Scientist: A proline on a helix of our target, an NlpE-like protein from Flavobacteriaceae, sits among several side chains of the starting nanobody.

The target sequence is MQKIIFIVLFQITTNCFSQELNCSAFKNGTFTYTDPDYADLLTIRTDSIQIDTYPKLNLEMTSTVTWLSDCKYQMVYTKVNDPKMQPIIGVKYVIEIIEINDNKIICQTDSGDVIIKQEMIKLK

The starting binder is EVQLVESGGGLVQPGRSLTLSCAASGFTISNTLMGWYRQAPGKQRELVAAIANNRTFNADSVKGRFTISRDNAKNSIYLQMNSLRPEDTALYYCAAMLVLLGQRYWGQGTQVTVSS

Co-folded model of the target and the binder:
């Protein structure tokens, strides 16, 4: 069963200075997820490649990563080690980092009528 | 709200056919990995068939007998089940992967019972 993801809307408007997200530190790294249902999922992202690993299932998926803007990227699945998941090849997602708090980021994926958010923790 | 509603299950004799339907709302299925899963009593849920874009997968146990298909205009997927066997008896679920790997939305399921 899929849990409902909290929608966190944070709007800060200031007229003294611009607050912009600086996502450069999160373009590469090793990430985990705070949602307990996905605590074993490990994401490793380099400049152009992301590898998602679920060790308990022996599942590994590789995607290409293309940054569309400073905080928005597209990923396209290109490889999977499980024949059951082969139809995912060519599936794309557009993800936007919308919040940064130390080593935590909130990522947003727009799936039509639903906006889905995920919180990730950068390990290194 | 994301919803997946399965229909078309029932009691049938071995060797007969059924078509399952899954109507999706709250998202557009055309760019989504969709799948049919089943769970027999006392067993774990297993993937039966999956579809995304022009790619499909069928589990070995149903290959040649079951066909997954998609109708983007009706925002629905289907499972044509031919040559049904008693071991196909299960609760059949529709699923969608709307976001990164590991996040799936499930329907409530539709029961298929194959019995003499």
């Amino acid at each position: 069963m899929q849990k409902i993801i909290f929608i966190v809307l944070f709007q800060i408007t200031t007229n003294c200075f611009s607050q912009e997200l600086n996502c450069s530190a999160f373009k590469n790294g090793t990430f985990t997820y705070t949602d307990p249902d996905y605590a074993d999922l490990l994401t490793i992202r380099t400049d152009s490649i992301q590898i998602d690993t679920y060790p308990k299932l022996n599942l590994e998926m590789t995607s290409t990563v293309t940054w569309l803007s400073d905080c928005k990227y597209q990923m396209v699945y290109t490889k999977v080690n499980d024949p059951k998941m082969q139809p995912i090849i060519g599936v794309k997602y557009v993800i936007e980092i919308i919040e940064i708090n130390d080593n935590k980021i909130i990522c947003q994926t727009d799936s039509g009528d639903v906006i889905i958010k995920q919180e990730m923790i950068k390990l290194k | 709200e994301v919803q997946l509603v399965e229909s078309g299950g029932g009691l049938v004799q071995p060797g007969r056919s059924l078509t399952l339907s899954c109507a999706a709302s709250g998202f557009t299925i055309s760019n989504t990995l969709m799948g049919w899963y089943r769970q027999a009593p006392g067993k774990q849920r297993e993937l039966v068939a999956a579809i995304a874009n022009n790619r499909t997968f069928n589990a070995d146990s149903v290959k040649g007998r079951f066909t997954i298909s998609r109708d983007n205009a009706k925002n629905s997927i289907y499972l044509q089940m031919n040559s049904l066997r008693p071991e196909d008896t299960a609760l059949y679920y529709c699923a969608a992967m709307l976001v990164l790997l590991g996040q799936r939305y499930w329907g409530q399921g539709t029961q298929v019972t194959v019995s003499s």

How should I read the steps?

Colleague: Every structure and outcome reflects a computed view of the interface, not a laboratory measurement. Each step is compared with the baseline, the best design so far. Numbering is sequential along each chain, with no antibody scheme.

Scientist: Is the F27Y variant, in CDR1, a stronger binder than the start?

Colleague: No, it is predicted to be equivalent. Phenylalanine grazes target S111 and D113, while tyrosine rests against V114, and binder L33 loses target P87. The baseline stays.

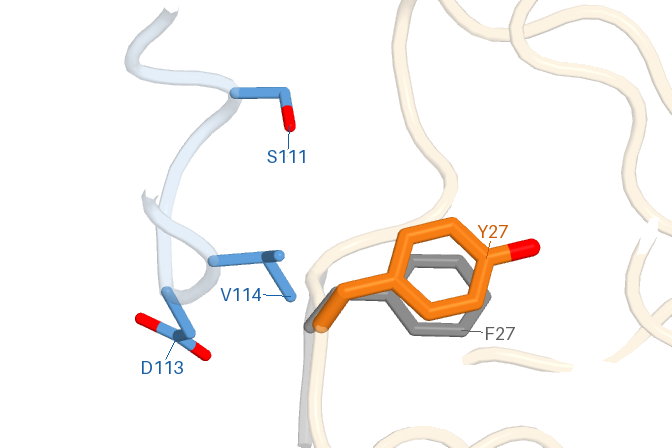
F27Y beside target S111, D113 and V114, with the old side chain gray, the new one orange and target residues blue. Dashes in these pictures mark polar contacts in a single prediction; only those that persist from model to model count as bonds in the text.

Scientist: Any benefit from N53V, in CDR2?

Colleague: None, it is a predicted liability. Asparagine only brushes target G90 and V91, and the valine variant cannot be placed reliably, so contacts don't explain the decline.

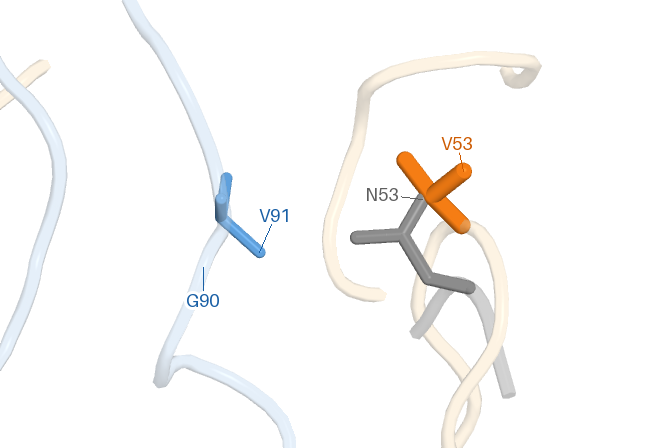
N53V near target G90 and V91.

Scientist: Would R104Q, in CDR3, strengthen the grip?

Colleague: No, modelled binding stays roughly level. Arginine hardly reaches target Y38, suggesting little to lose, though the variant's pose is uncertain.

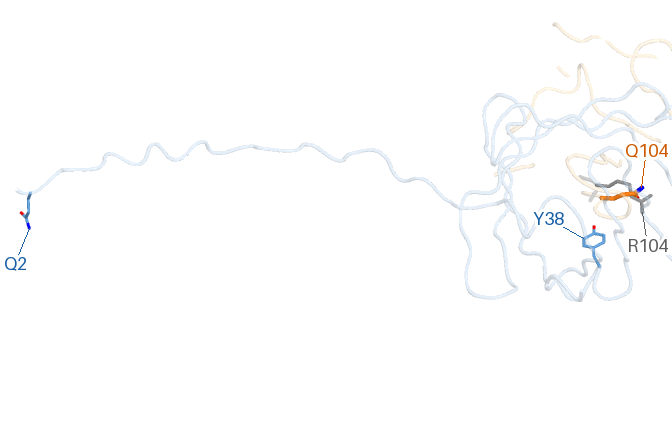
R104Q with target Q2 and Y38.

Scientist: Stronger or weaker with R55T, in CDR2?

Colleague: Neither, the prediction is about equal. Arginine lies against target P87 and I89 and hydrogen-bonds to the I89 backbone. Threonine keeps only P87, so the I89 contacts seem dispensable.

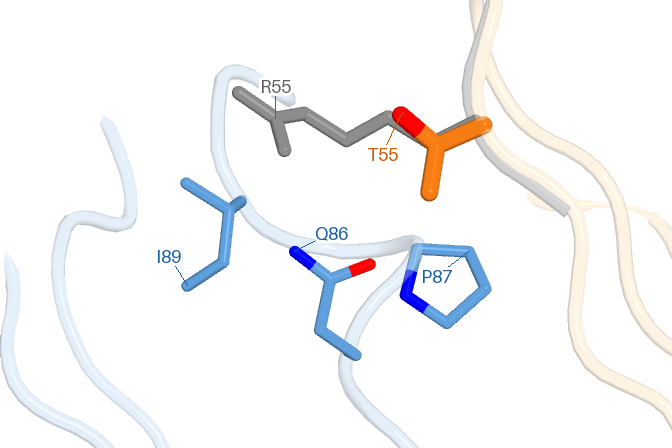
R55T beside target Q86, P87 and I89.

Scientist: Is binding lost with L33Y, in CDR1?

Colleague: No, a large gain is predicted, and this becomes the baseline. Tyrosine keeps leucine's packing against target P87 and I88, adds M85, and hydrogen-bonds to the K84 backbone. A ring tipped with a hydroxyl apparently suits this helix's nonpolar side chains and polar backbone. Elsewhere, binder N31 gains a hydrogen bond to the target's K92 backbone, while binder V99 and L101 reach target Q118 and D52, respectively.

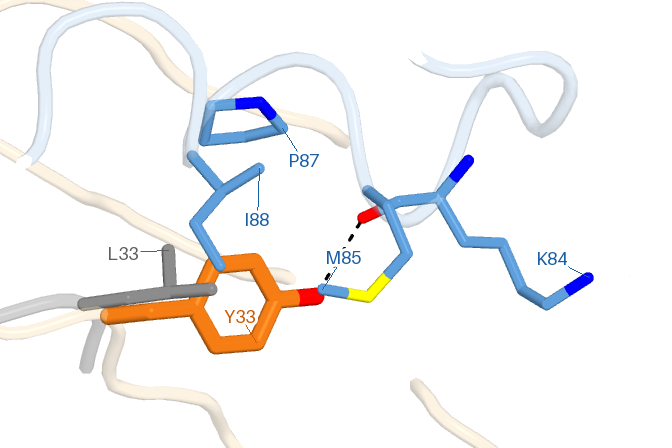
L33Y with target K84, M85, P87 and I88.

Scientist: Does F57Y, in CDR2, make a stronger binder than this baseline?

Colleague: No, an equivalent one in the prediction. Both rings cover target P83, K84 and P87, and the hydroxyl finds no new partner. Binder V99 loses target Q118, and phenylalanine stays.

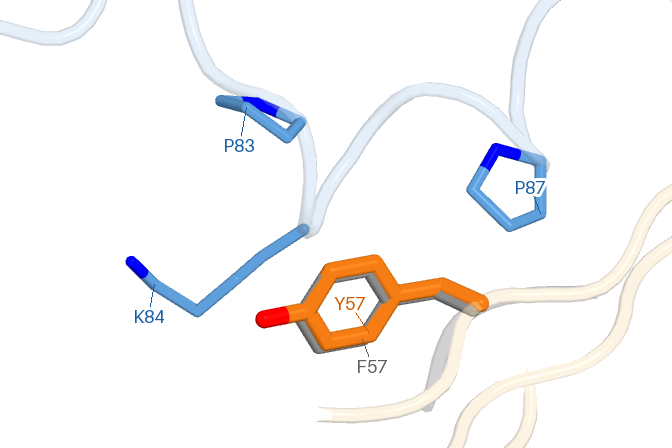
F57Y beside target P83, K84 and P87.

Scientist: Does G26H/N31V, in CDR1, bring any benefit?

Colleague: None, it is a severe predicted liability. Glycine skims target D113 and V114, and asparagine bonds to the K92 backbone, which valine's side chain cannot do. That may matter, but the variant has no dependable pose, and neither mutation can be blamed alone.

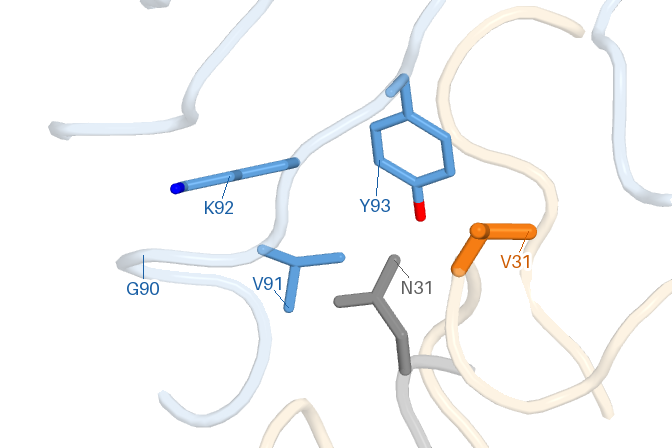
N31V with target G90, V91, K92 and Y93.

Scientist: Would N31H alone tighten the grip?

Colleague: No, it weakens the modelled grip. Histidine loses the bond to target K92 and merely grazes V91. Asparagine's small amide probably fits that strand's backbone better.

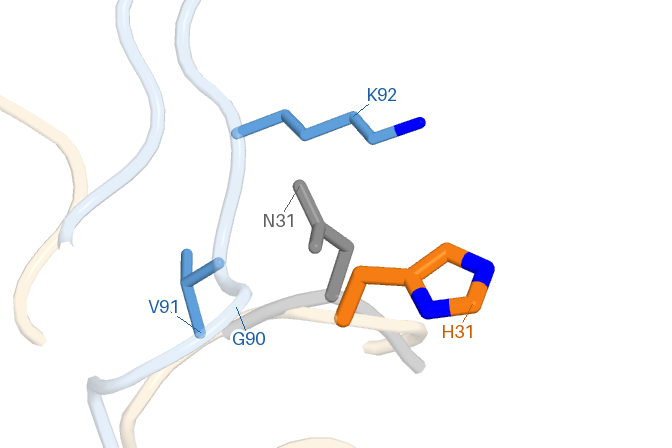
N31H near target G90, V91 and K92.

Scientist: Which word fits L98I/L100I, in CDR3: stronger or weaker?

Colleague: Neither, computed binding is about equal, so the pair is set aside. Position 98 keeps target I116 but loses a backbone hydrogen bond to S111. Position 100 keeps target M75 and trades I95 for Y93, while binder L101 loses target Y54. Similar hydrophobic bulk may be enough here.

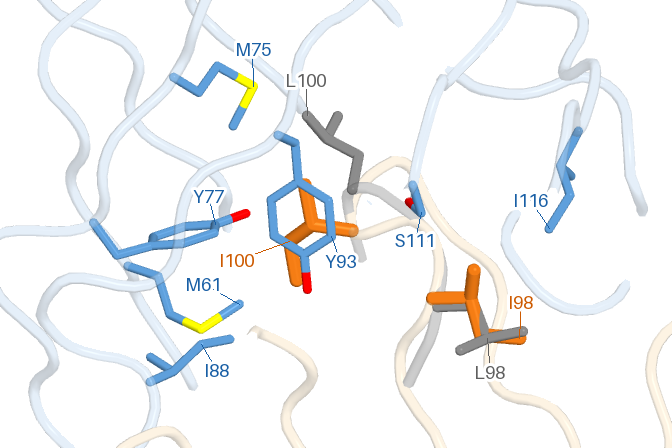
L98I/L100I among target M75, Y93, S111 and I116.

Scientist: Does G102A/Y105V, also in CDR3, cost binding?

Colleague: No, predicted binding is preserved. Glycine scarcely meets target Y38 and Y54, whereas alanine contacts Y38 and bonds to it through its backbone. Valine gives up tyrosine's contact with target I116, and binder L101 and Q103 lose target D52 and Y38, respectively. Gains and losses may cancel, and the baseline stands.

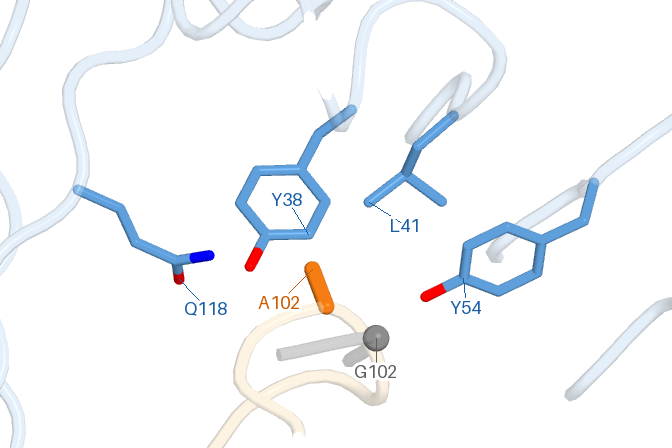
G102A with target Y38, L41, Y54 and Q118.

Scientist: Is the L101N variant, in the same loop, a stronger binder?

Colleague: Yes, far stronger by prediction, and it becomes the baseline. Leucine touches target L41, D52, Y54 and M61. Asparagine instead settles against the target's Y33, Y38 and Q118, hydrogen-bonding to Q118. Finding a polar partner plausibly outweighs the lost packing, including that of binder M97 on target M85.

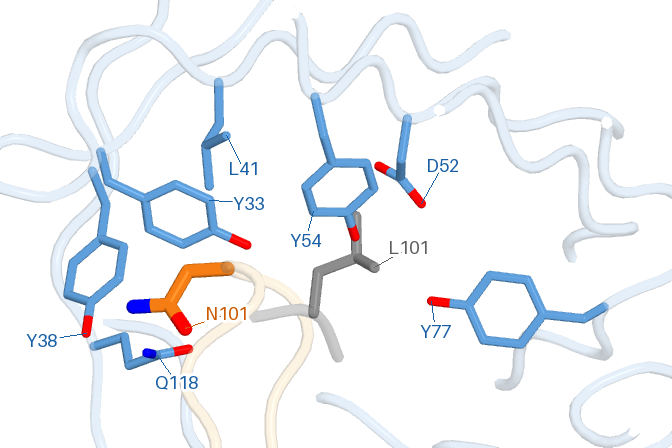
L101N among target Y33, Y38, L41, D52, Y54 and Q118.

Scientist: Any advantage to F27T, back in CDR1?

Colleague: None, the predicted penalty is large. Phenylalanine now rests on target S111, while threonine hydrogen-bonds to it and touches V114. Binder N101 rearranges its contacts, and binder N31 loses target V91 and K92. The large ring may help hold CDR1 in position.

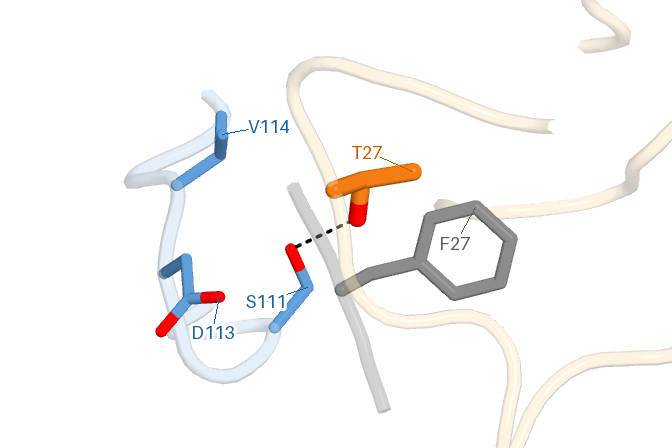
F27T beside target S111, D113 and V114.

Scientist: Would F27H/Y105I, spanning CDR1 and CDR3, improve the grip?

Colleague: No, the expected grip weakens. Histidine stays against target S111 and adds hydrogen bonds to its side chain and backbone, but isoleucine loses target I116. Binder N31 and L100 also lose target V91 and Y93, respectively. The mutations' effects cannot be separated, but extra hydrogen bonds evidently guarantee nothing.

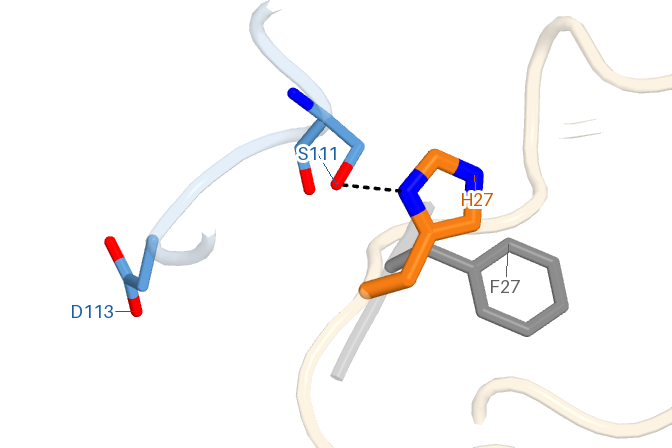
F27H with target S111 and D113.

Scientist: Stronger or weaker for A52M, in CDR2?

Colleague: Much weaker, by prediction. Alanine sits against target P87, where methionine may be too long to fit. Without a reliable pose, crowding remains an inference.

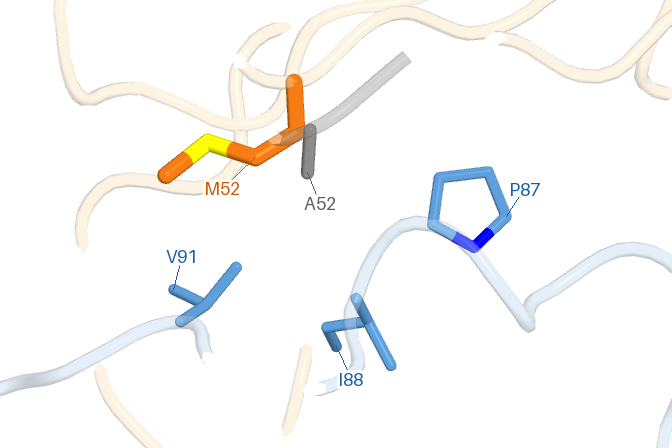
A52M near target P87, I88 and V91.

Scientist: Is binding lost with L98H, in CDR3?

Colleague: Yes, computed binding declines sharply. Both side chains touch target I116, but contacts shift elsewhere: binder N31 exchanges target V91 and K92 for a backbone bond to Y93, and binder M97 trades target I88 for M85. A polar ring may sit poorly where leucine or isoleucine serves.

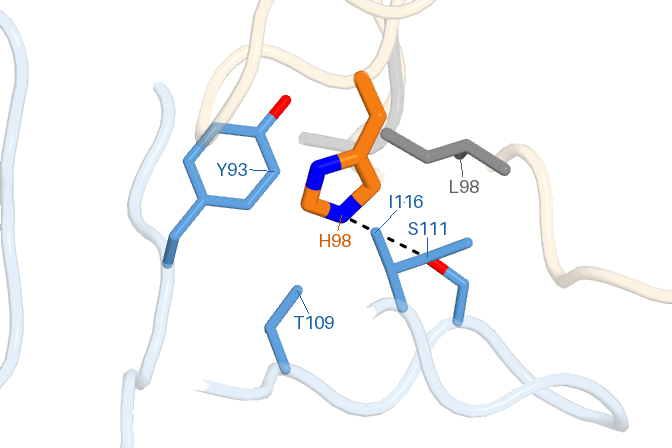
L98H with target Y93, T109, S111 and I116.

Scientist: Does L100I/G102L, in CDR3, bind more strongly than the baseline?

Colleague: Yes, it is predicted to be stronger, and both mutations carry forward. Isoleucine retains packing on target M75, Y93 and I95 and a backbone bond to Y54, while packing on Y77 gives way to another backbone bond. At 102, glycine only skirts target L41 and Y54, whereas leucine lies against Y54 and L59. Binder M97 also regains target M85. Covering more nonpolar surface probably helps, but the credit belongs to the pair.

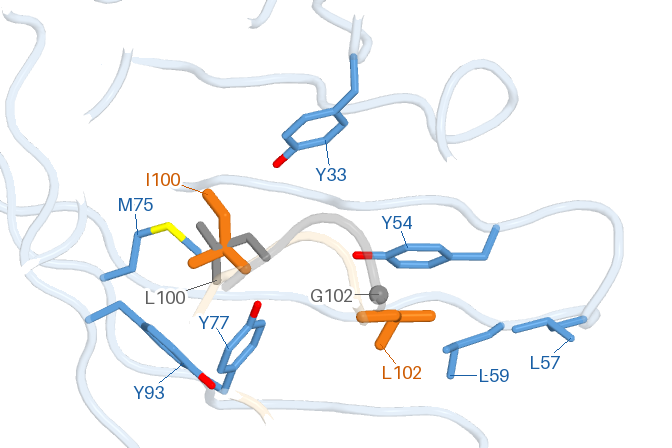
L100I/G102L among target Y54, L59, M75, Y77 and Y93.

Scientist: Any benefit from A50Y, in CDR2?

Colleague: None, it is a major predicted liability. Alanine just reaches target K84 and P87. There may be no room for a ring, though the variant's placement is too uncertain to show that.

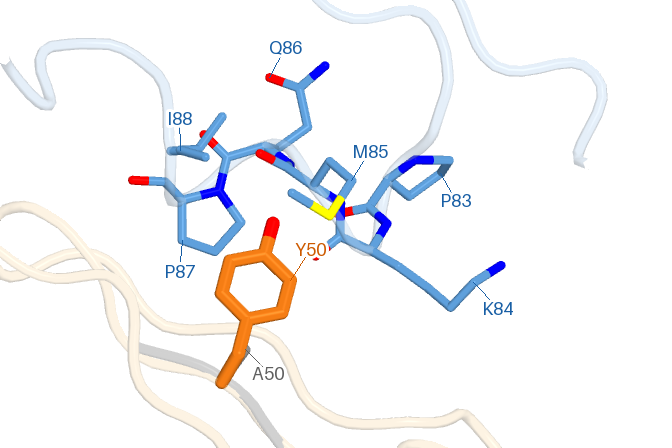
A50Y laid onto the earlier design's pose, with target P83 through I88.

Scientist: Would F57E, in CDR2, strengthen the hold?

Colleague: No, it weakens the modelled hold. Glutamate keeps target K84 and P87 but loses P83, and binder N31 loses target V91. Despite the lysine's opposite charge, this proline-rich patch seems to prefer a ring.

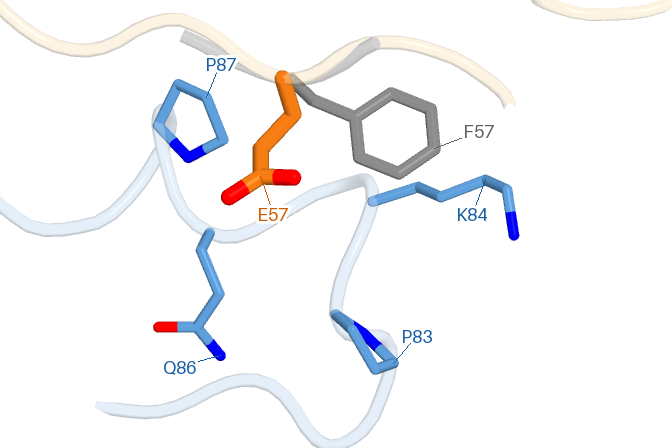
F57E beside target P83, K84, Q86 and P87.

Scientist: Which design is best overall?

Colleague: The one carrying L33Y/L100I/L101N/L102 in place of the original residues, with that last leucine coming from G102L. It is predicted to bind far better than the start, through a confidently modelled interface.

Its sequence is EVQLVESGGGLVQPGRSLTLSCAASGFTISNTYMGWYRQAPGKQRELVAAIANNRTFNADSVKGRFTISRDNAKNSIYLQMNSLRPEDTALYYCAAMLVINLQRYWGQGTQVTVSS

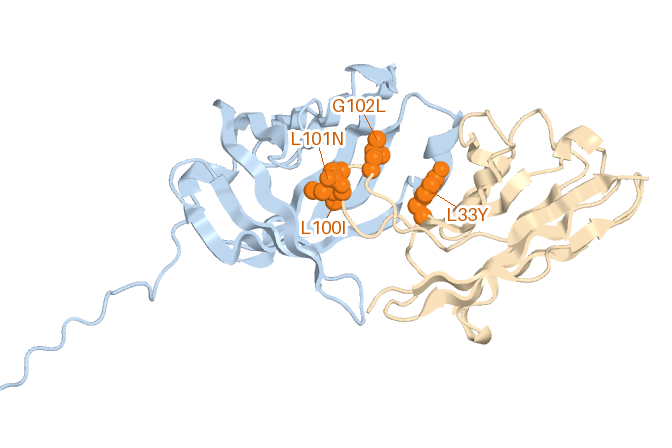
The final complex, with the target pale blue, the binder pale orange and side chains differing from the start as orange spheres.

Scientist: So what does this target want from a binder?

Colleague: At the helix around target P87, the predictions favor tyrosine at binder position 33, an aromatic ring at 57, and small residues at 50 and 52. In CDR1 they also favor a large aromatic at 27 and asparagine at 31, reaching the target's K92 backbone.

In CDR3 they favor aliphatic side chains at 98, 100 and 102, against target I116, M75 and Y54 respectively, with asparagine at 101 bonding to target Q118. They argue against giving the binder bulk at 50 or 52, histidine at 31 or 98, glutamate at 57, or threonine at 27, even though that threonine adds a hydrogen bond.